# Substitutions in a minibinder against a response regulator

The target is a response regulator from Sphingomonadaceae, or possibly one domain of it. The site is a largely helical surface, where leucine, methionine and aromatic side chains lie among acidic residues and beside neighboring loops. The binder has 74 residues and meets this surface with two helices.

Target sequence: MTNTRNILVVEDEPLIAMMLEDFIDMMGHRIGAAVGSVADALAEIQAQSFDLAILDLNLGKETSWPVADALQDRGIPFVLATGGNLQAPSERHAGARTLTKPYTYENVQASIDALAGV

Starting binder sequence: SLSPAERAAIDLAESQAAVAQFIRRFRARVAGVTDGERLRGEEEYFRYILGLYQGQRREHRERRRRERERRARQ

Predicted starting complex, target first:
């Protein structure tokens, strides 16, 4: 049996995205899509299935809360990557799993493992 | 089967190849940048991210090495 997960990565900084993709590959998972905007993330969620998502909260001029809404609507577990305390805009995301940036192999692995157990 | 030294050498070679690819992607990212101030900002950011990435690859190699040594003693 394979433990391979099909993962959506939403991160607008290309070098950070590349580093994150490398960690995921080293863990033996698959990157189904890696995108840098809300619009692109929503399109990918509509176009294919994901086992989980790693979602950077801040994507330049916008936040990724609409992506979090779409993932919850589809029952796709996700983690929110943030540089500080999370302040959710609504109660539906009050208990969202978080990952404190900067990304490390260990905190990404722990987040994926926790999401796979859900 | 591979010796511990051979596995360590392979792990190091893989890490070096990954870092080289990371550098190549940065060079492609900045290839069209003509604004000196923007280029300097990109280089400072790249140096920071590269340092983080290299550190993570080193920690991963060291963790794998320690695990191999522990198993060899059992």
């Amino acid at each position: 049996m394979t433990n391979t997960r099909n993962i959506l990565v939403v991160e607008d900084e290309p070098l950070i995205a590349m580093m994150l993709e490398d960690f995921i590959d080293m863990m033996g998972h698959r990157i189904g899509a890696a995108v840098g905007s809300v619009a692109d993330a929503l399109a990918e969620i509509q176009a294919q299935s994901f086992d989980l998502a790693i979602l950077d909260l801040n994507l330049g001029k916008e936040t990724s809360w609409p992506v979090a809404d779409a993932l919850q609507d589809r029952g796709i577990p996700f983690v929110l990557a943030t540089g500080g305390n999370l302040q959710a805009p609504s109660e539906r995301h009050a208990g969202a799993r978080t990952l404190t940036k900067p990304y490390t192999y260990e905190n990404v692995q722990a987040s994926i493992d926790a999401l796979a157990g859900v | 089967s591979l010796s511990p030294a051979e596995r360590a050498a392979i792990d190091l070679a893989e890490s070096q190849a990954a870092v080289a690819q990371f550098i190549r992607r940065f060079r492609a990212r900045v290839a069209g940048v003509t604004d000196g101030e923007r280029l300097r900002g990109e280089e400072e950011y790249f140096r920071y991210i590269l340092g983080l990435y290299q550190g993570q690859r080193r920690e991963h190699r060291e963790r794998r090495r320690r695990e191999r040594e522990r198993r060899a003693r059992q």

All structures and outcomes here are computed predictions, and none has been tested by experiment. Each trial alters the parent sequence, meaning the best design so far, and is judged against it. Residues belong to the binder unless identified as the target's.

## Methionine in place of Tyr53

Tyr53, on the second helix, lies against target Met19, Asp22 and Phe23 and hydrogen-bonds to that aspartate. If we introduce methionine, we see far looser predicted binding. No reliable bound arrangement emerges, which suggests that a flexible chain cannot stand in for the broad, rigid ring.

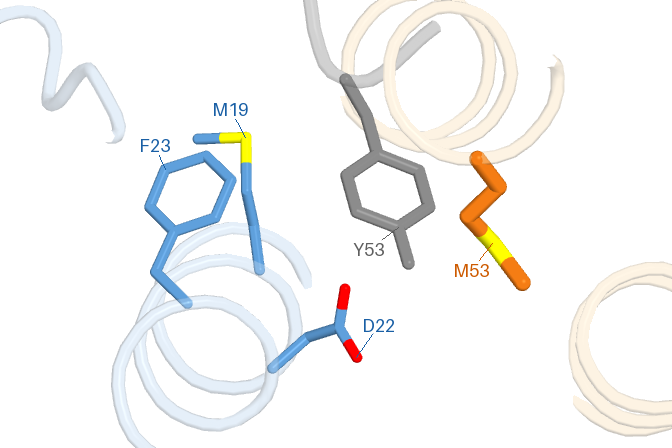
Methionine (orange) in place of Tyr53 (gray), overlaid on the parent's pose, with target Met19, Asp22 and Phe23 in blue. These views use one predicted model apiece and draw its polar contacts as dashes; the text follows the consensus of the predictions, so the two can differ.

## Serine in place of Arg25

Arg25, on the first helix, rests against target Met18. Following substitution by serine, the modelled complex shows severely impaired binding. Its geometry becomes uncertain, and serine is probably too short to cover the methionine as arginine's long stem does.

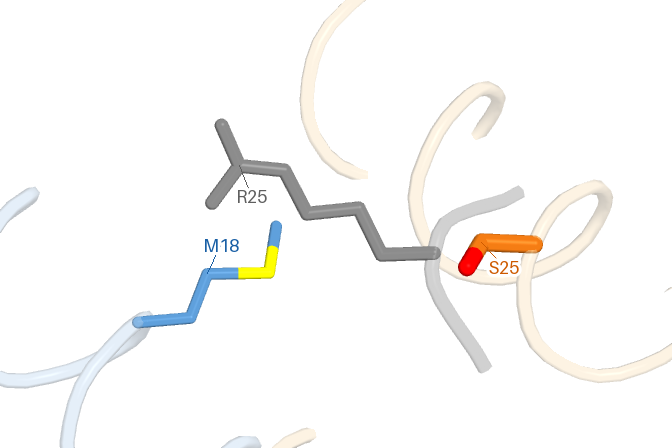
Serine in place of Arg25, overlaid on the parent's pose, with target Met18.

## Phenylalanine in place of Gln21

Gln21, on the first helix, has no consistent contact with the target. What happens to predicted binding with phenylalanine is that it drops sharply. The binder has no dependable placement, and the original contacts do not explain why.

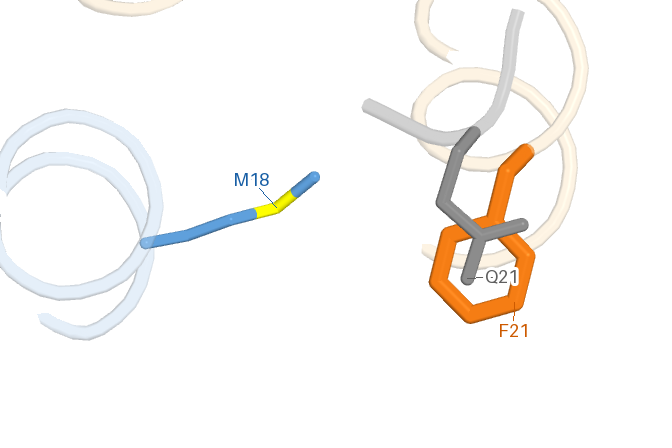
Phenylalanine in place of Gln21, overlaid on the parent's pose, with target Met18.

## Glycine in place of Tyr53

Glycine removes the side chain that meets target Met19, Asp22 and Phe23. Predicted engagement of the target wanes greatly, leaving no well-defined complex. Lost packing is the likely cause, perhaps compounded by glycine's tendency to destabilize helices.

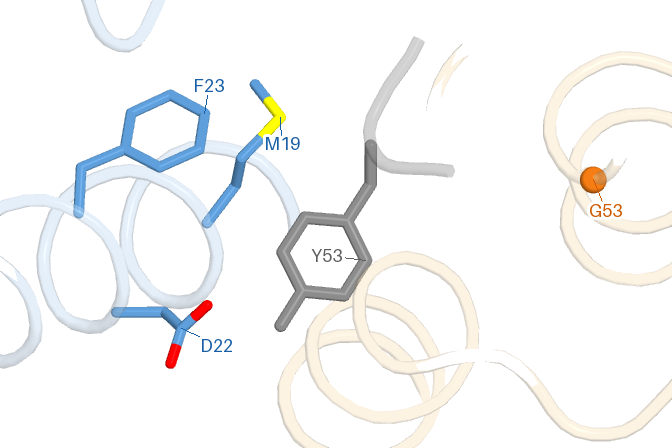
Glycine in place of Tyr53, overlaid on the parent's pose, with target Met19, Asp22 and Phe23.

## Leucine in place of Phe46

Phe46, on the second helix, touches target Leu15. With leucine, computed affinity declines steeply from that of the parent sequence. The new contacts are unresolved, but the smaller side chain may leave a gap beside the target or between the binder's helices.

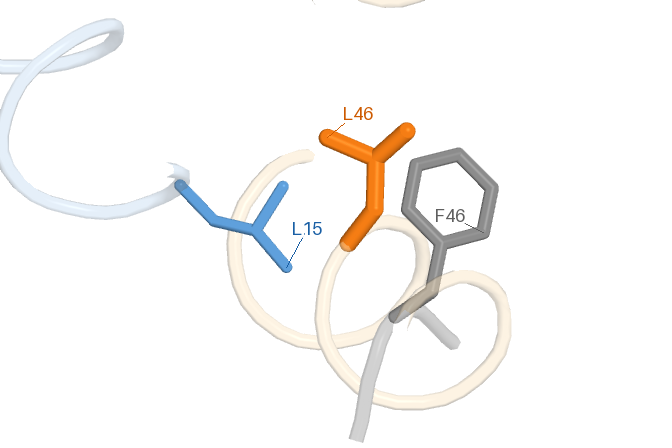
Leucine in place of Phe46, with target Leu15.

## Leucine in place of Tyr53

Leucine offers a branched, nonpolar group where tyrosine covers target Met19, Asp22 and Phe23. The verdict on predicted binding is far worse, with no trustworthy docking. Leucine is hydrophobic and favors helices, so those properties alone seem insufficient here.

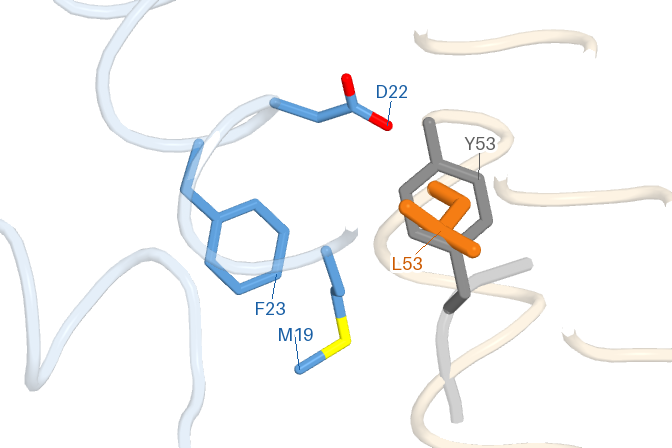
Leucine in place of Tyr53, with target Met19, Asp22 and Phe23.

## Tryptophan in place of His60

His60, farther along the second helix, contacts target Met26 and Tyr105. If we introduce tryptophan, we see looser predicted binding, though the loss is smaller than in the preceding trials. The binder's placement is doubtful, possibly because the double ring is too bulky for this spot.

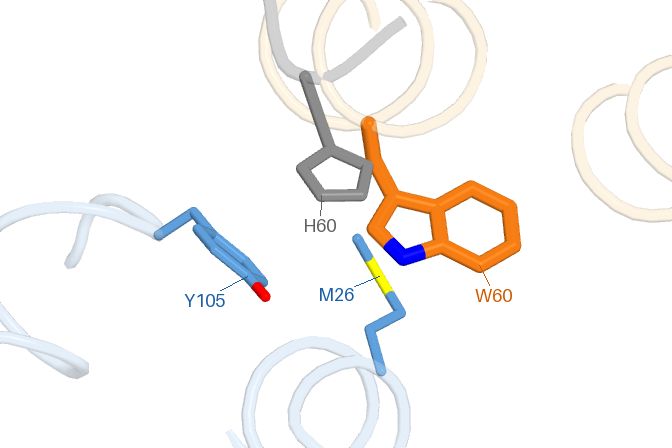
Tryptophan in place of His60, with target Met26 and Tyr105.

## Isoleucine in place of Phe22, histidine in place of Arg63

Phe22, on the first helix, presses against target Met18 and Met19, while Arg63, on the second, only grazes target Tyr105 and Glu106. Following both substitutions, the modelled complex shows greatly impaired binding and no settled geometry. Losing the ring against the methionines is a plausible cause, but the two effects cannot be separated.

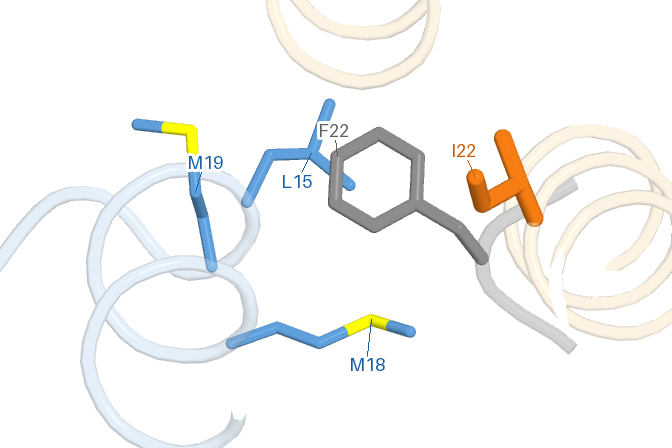
Isoleucine in place of Phe22, overlaid on the parent's pose, with target Leu15, Met18 and Met19.

## Leucine in place of Arg57

Arg57, on the second helix, forms a salt bridge with target Asp22 and leans on target Met26. What happens to predicted binding with leucine is that it rises greatly, and this variant becomes the parent sequence.

Leu57 keeps the methionine contact, while Arg25 now forms a salt bridge with target Asp22. The likely advantage is a better division of labor: a nonpolar side chain meets the methionine, and the aspartate still has a positive partner. Removing a salt bridge need not be costly when another residue can supply one.

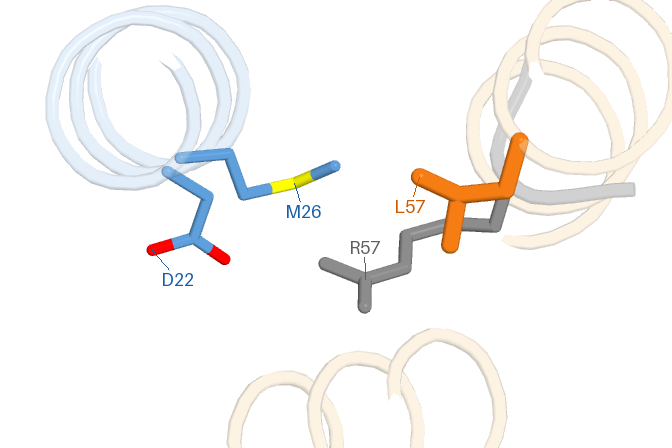
Leucine in place of Arg57, with target Asp22 and Met26.

## Arginine in place of Phe22

Arginine puts a charge where phenylalanine meets target Met18 and Met19. Predicted engagement wanes sharply, and the binder finds no clear position. The methionines probably suit an aromatic face better than a charged group that is costly to remove from water.

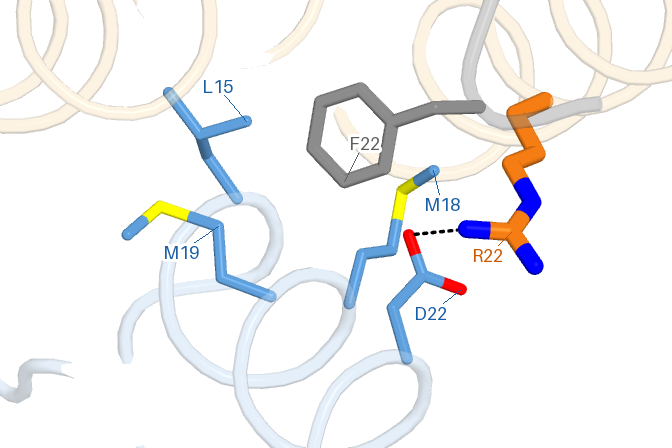
Arginine in place of Phe22, with target Leu15, Met18, Met19 and Asp22.

## Isoleucine in place of Arg29, methionine in place of Ile49

Arg29, on the first helix, touches target Pro14, and Ile49, on the second, touches target Leu15. With both replaced, computed affinity falls far below that of the parent sequence. No new contacts can be trusted. Shorter reach at position 29 or a poorer fit at 49 could be responsible.

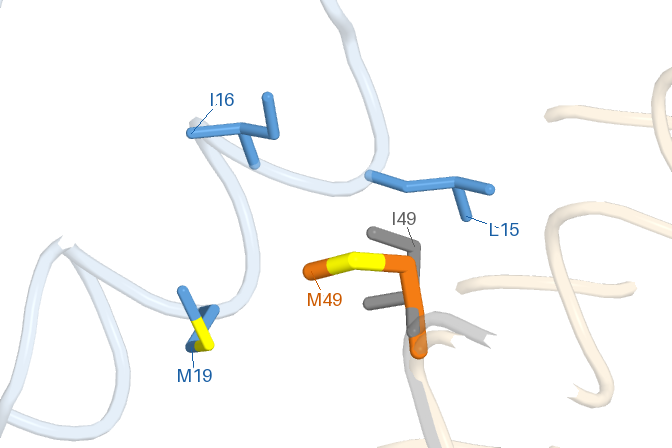
Methionine in place of Ile49, with target Leu15, Ile16 and Met19.

## Isoleucine in place of Phe22, glutamate in place of Tyr45

Phe22 covers target Met18 and Met19. Tyr45, on the second helix, contacts target Leu15 and hydrogen-bonds to target Glu13. The verdict on this pair is far worse predicted binding, without a reliable complex. The missing ring at position 22 may contribute, as may repulsion between Glu45 and target Glu13.

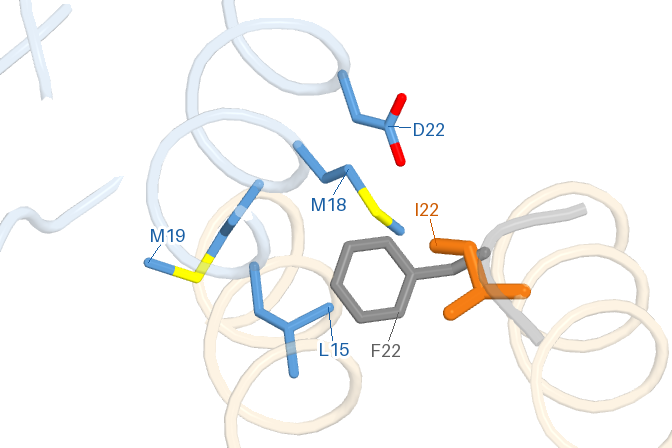
Isoleucine in place of Phe22, overlaid on the parent's pose, with target Leu15, Met18, Met19 and Asp22.

## Leucine in place of Phe22, tyrosine in place of Phe26

Phe22 meets target Met18 and Met19, and Phe26, one turn along, meets target Leu15. If we introduce leucine and tyrosine together, we see much looser predicted binding and an uncertain arrangement. Either conservative-looking substitution might disturb the packing, one by removing a ring and the other by burying a hydroxyl.

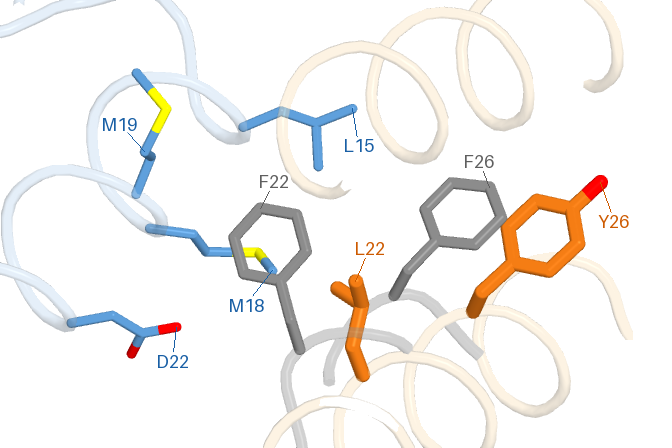
Leucine in place of Phe22 and tyrosine in place of Phe26, overlaid on the parent's pose, with target Leu15, Met18, Met19 and Asp22.

## Serine in place of Gln56

Gln56, on the second helix, contacts target Phe23 and Thr104 and hydrogen-bonds to the backbone of target Tyr105. Following substitution by serine, the modelled complex shows improved binding, and Ser56 joins Leu57 in the parent sequence.

Serine preserves these interactions. Elsewhere, Leu52 gains contact with target Pro102, and Tyr45 loses its hydrogen bond to target Glu13. The shorter side chain may let the helix settle nearer the target's loop while giving up less freedom of motion on binding.

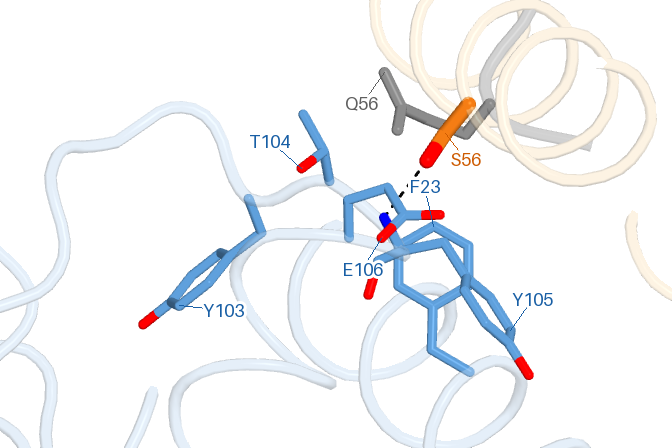
Serine in place of Gln56, with target Phe23, Tyr103, Thr104, Tyr105 and Glu106.

## Alanine in place of Phe22, phenylalanine in place of Tyr45

Phe22 still rests on target Met18 and Met19, and Tyr45 on target Leu15. What happens to predicted binding with this pair is that it falls steeply, leaving the complex poorly defined. Truncating Phe22 seems the likelier cause, since Tyr45 has already lost its hydrogen bond, but neither substitution is tested alone.

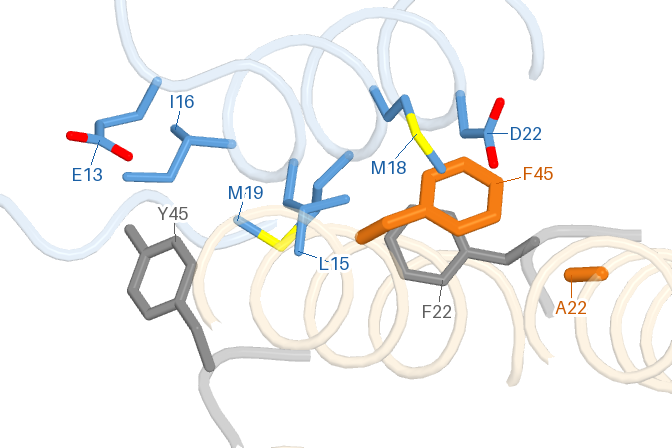
Alanine in place of Phe22 and phenylalanine in place of Tyr45, overlaid on the parent's pose, with target residues including Glu13, Leu15, Met18 and Met19.

## Asparagine in place of Tyr53

Asparagine puts a small amide where tyrosine spans target Met19, Asp22 and Phe23. Predicted engagement wanes severely, with no convincing bound position. Although asparagine can form hydrogen bonds, it probably lacks the ring's reach and packing surface.

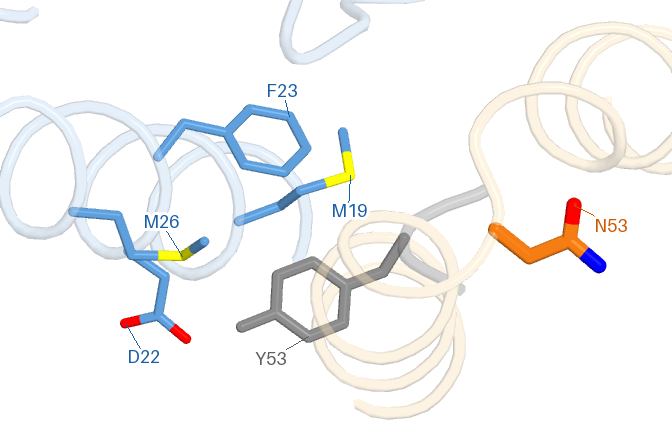
Asparagine in place of Tyr53, overlaid on the parent's pose, with target Met19, Asp22, Phe23 and Met26.

## Methionine in place of Tyr45, valine in place of Ile49

Tyr45 touches target Leu15, and Ile49 now touches target Leu15 and Ile16. With methionine and valine, computed affinity improves over that of the parent sequence, and both are carried forward.

Met45 lies against target Glu13 and Leu15, and Val49 against target Leu15 and Met19. Ser56 adds packing with target Tyr105, while Phe46 loses touch with target Leu15. The two smaller side chains may let the helix seat itself better, although the credit belongs to the pair.

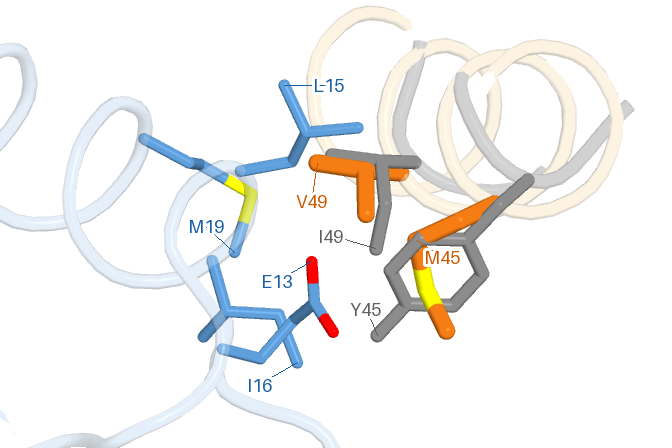
Methionine in place of Tyr45 and valine in place of Ile49, with target Glu13, Leu15, Ile16 and Met19.

## Proline in place of Glu42

Glu42, on the second helix, only brushes target Leu15. The verdict on proline is far worse predicted binding. Pro42 makes no lasting contact with the target. With so little contact to lose, the likely cause is distortion of the helix, since proline lacks the backbone amide hydrogen that helical bonding uses.

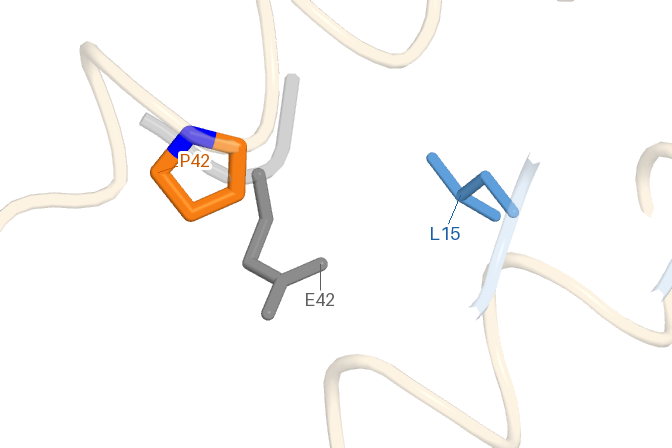
Proline in place of Glu42, with target Leu15.

## Phenylalanine in place of Tyr53

Tyr53 still contacts target Met19, Asp22 and Phe23 and hydrogen-bonds to the aspartate. If we introduce phenylalanine, we see roughly steady predicted binding, and the parent sequence keeps tyrosine. Phe53 retains the packing without the hydrogen bond. Set beside methionine, glycine, leucine and asparagine, this suggests that the ring matters much more than its hydroxyl.

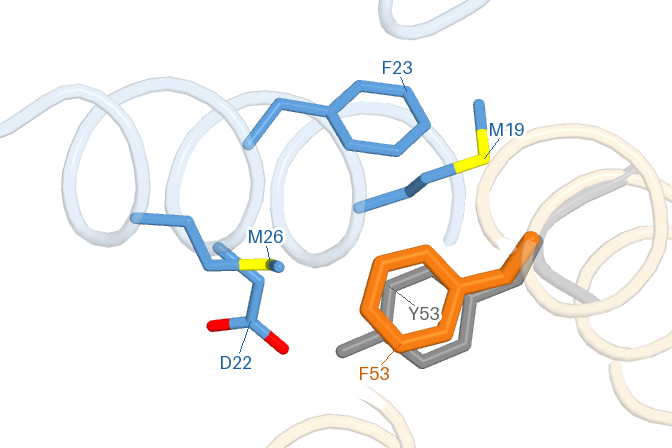
Phenylalanine in place of Tyr53, with target Met19, Asp22, Phe23 and Met26.

## What the target wants from a binder

The best design carries Met45, Val49, Ser56 and Leu57. It is predicted to bind far better than the starting sequence, and its interface is modelled with confidence.

Final binder sequence: SLSPAERAAIDLAESQAAVAQFIRRFRARVAGVTDGERLRGEEEMFRYVLGLYQGSLREHRERRRRERERRARQ

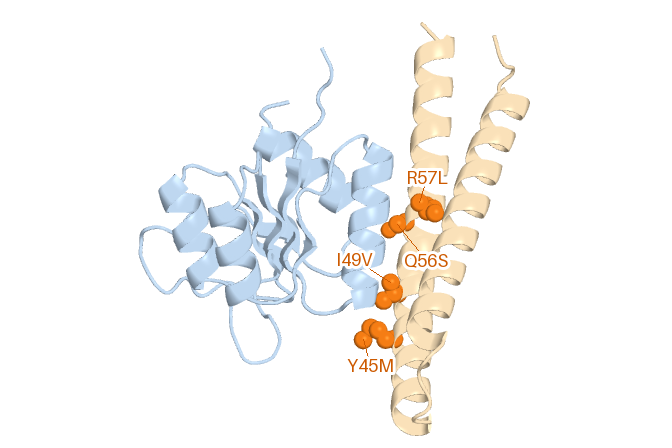
The final complex, with the target pale blue, the binder pale orange and side chains that differ from the start as orange spheres.

The predictions favor a nonpolar face over target Leu15, Met18, Met19, Phe23 and Met26. At its center are phenylalanine at binder position 22 and an aromatic ring, tyrosine or phenylalanine, at 53. Leucine at 57 covers target Phe23 and Met26, while arginine at 25 both reaches target Met18 and pairs with target Asp22. Around target Leu15, the preferred combination is methionine at 45 with valine at 49, alongside the retained Phe26.

Toward the edge, the predictions favor a small hydrogen-bonding serine at 56, facing the backbone of target Tyr105, and histidine over tryptophan at 60. In the final model, His60 hydrogen-bonds to target Glu106 and Arg63 forms a salt bridge with it, while Arg29 and Leu52 rest on target Pro14 and Pro102, respectively.

The predictions disfavor nonaromatic residues at 53, arginine at 22, serine at 25 and proline within the helix at 42. Phenylalanine at 21 and leucine at 46 also fare poorly in the starting sequence. Every variant lacking Phe22 is predicted to bind far worse, although its nonpolar replacements appear only alongside other substitutions.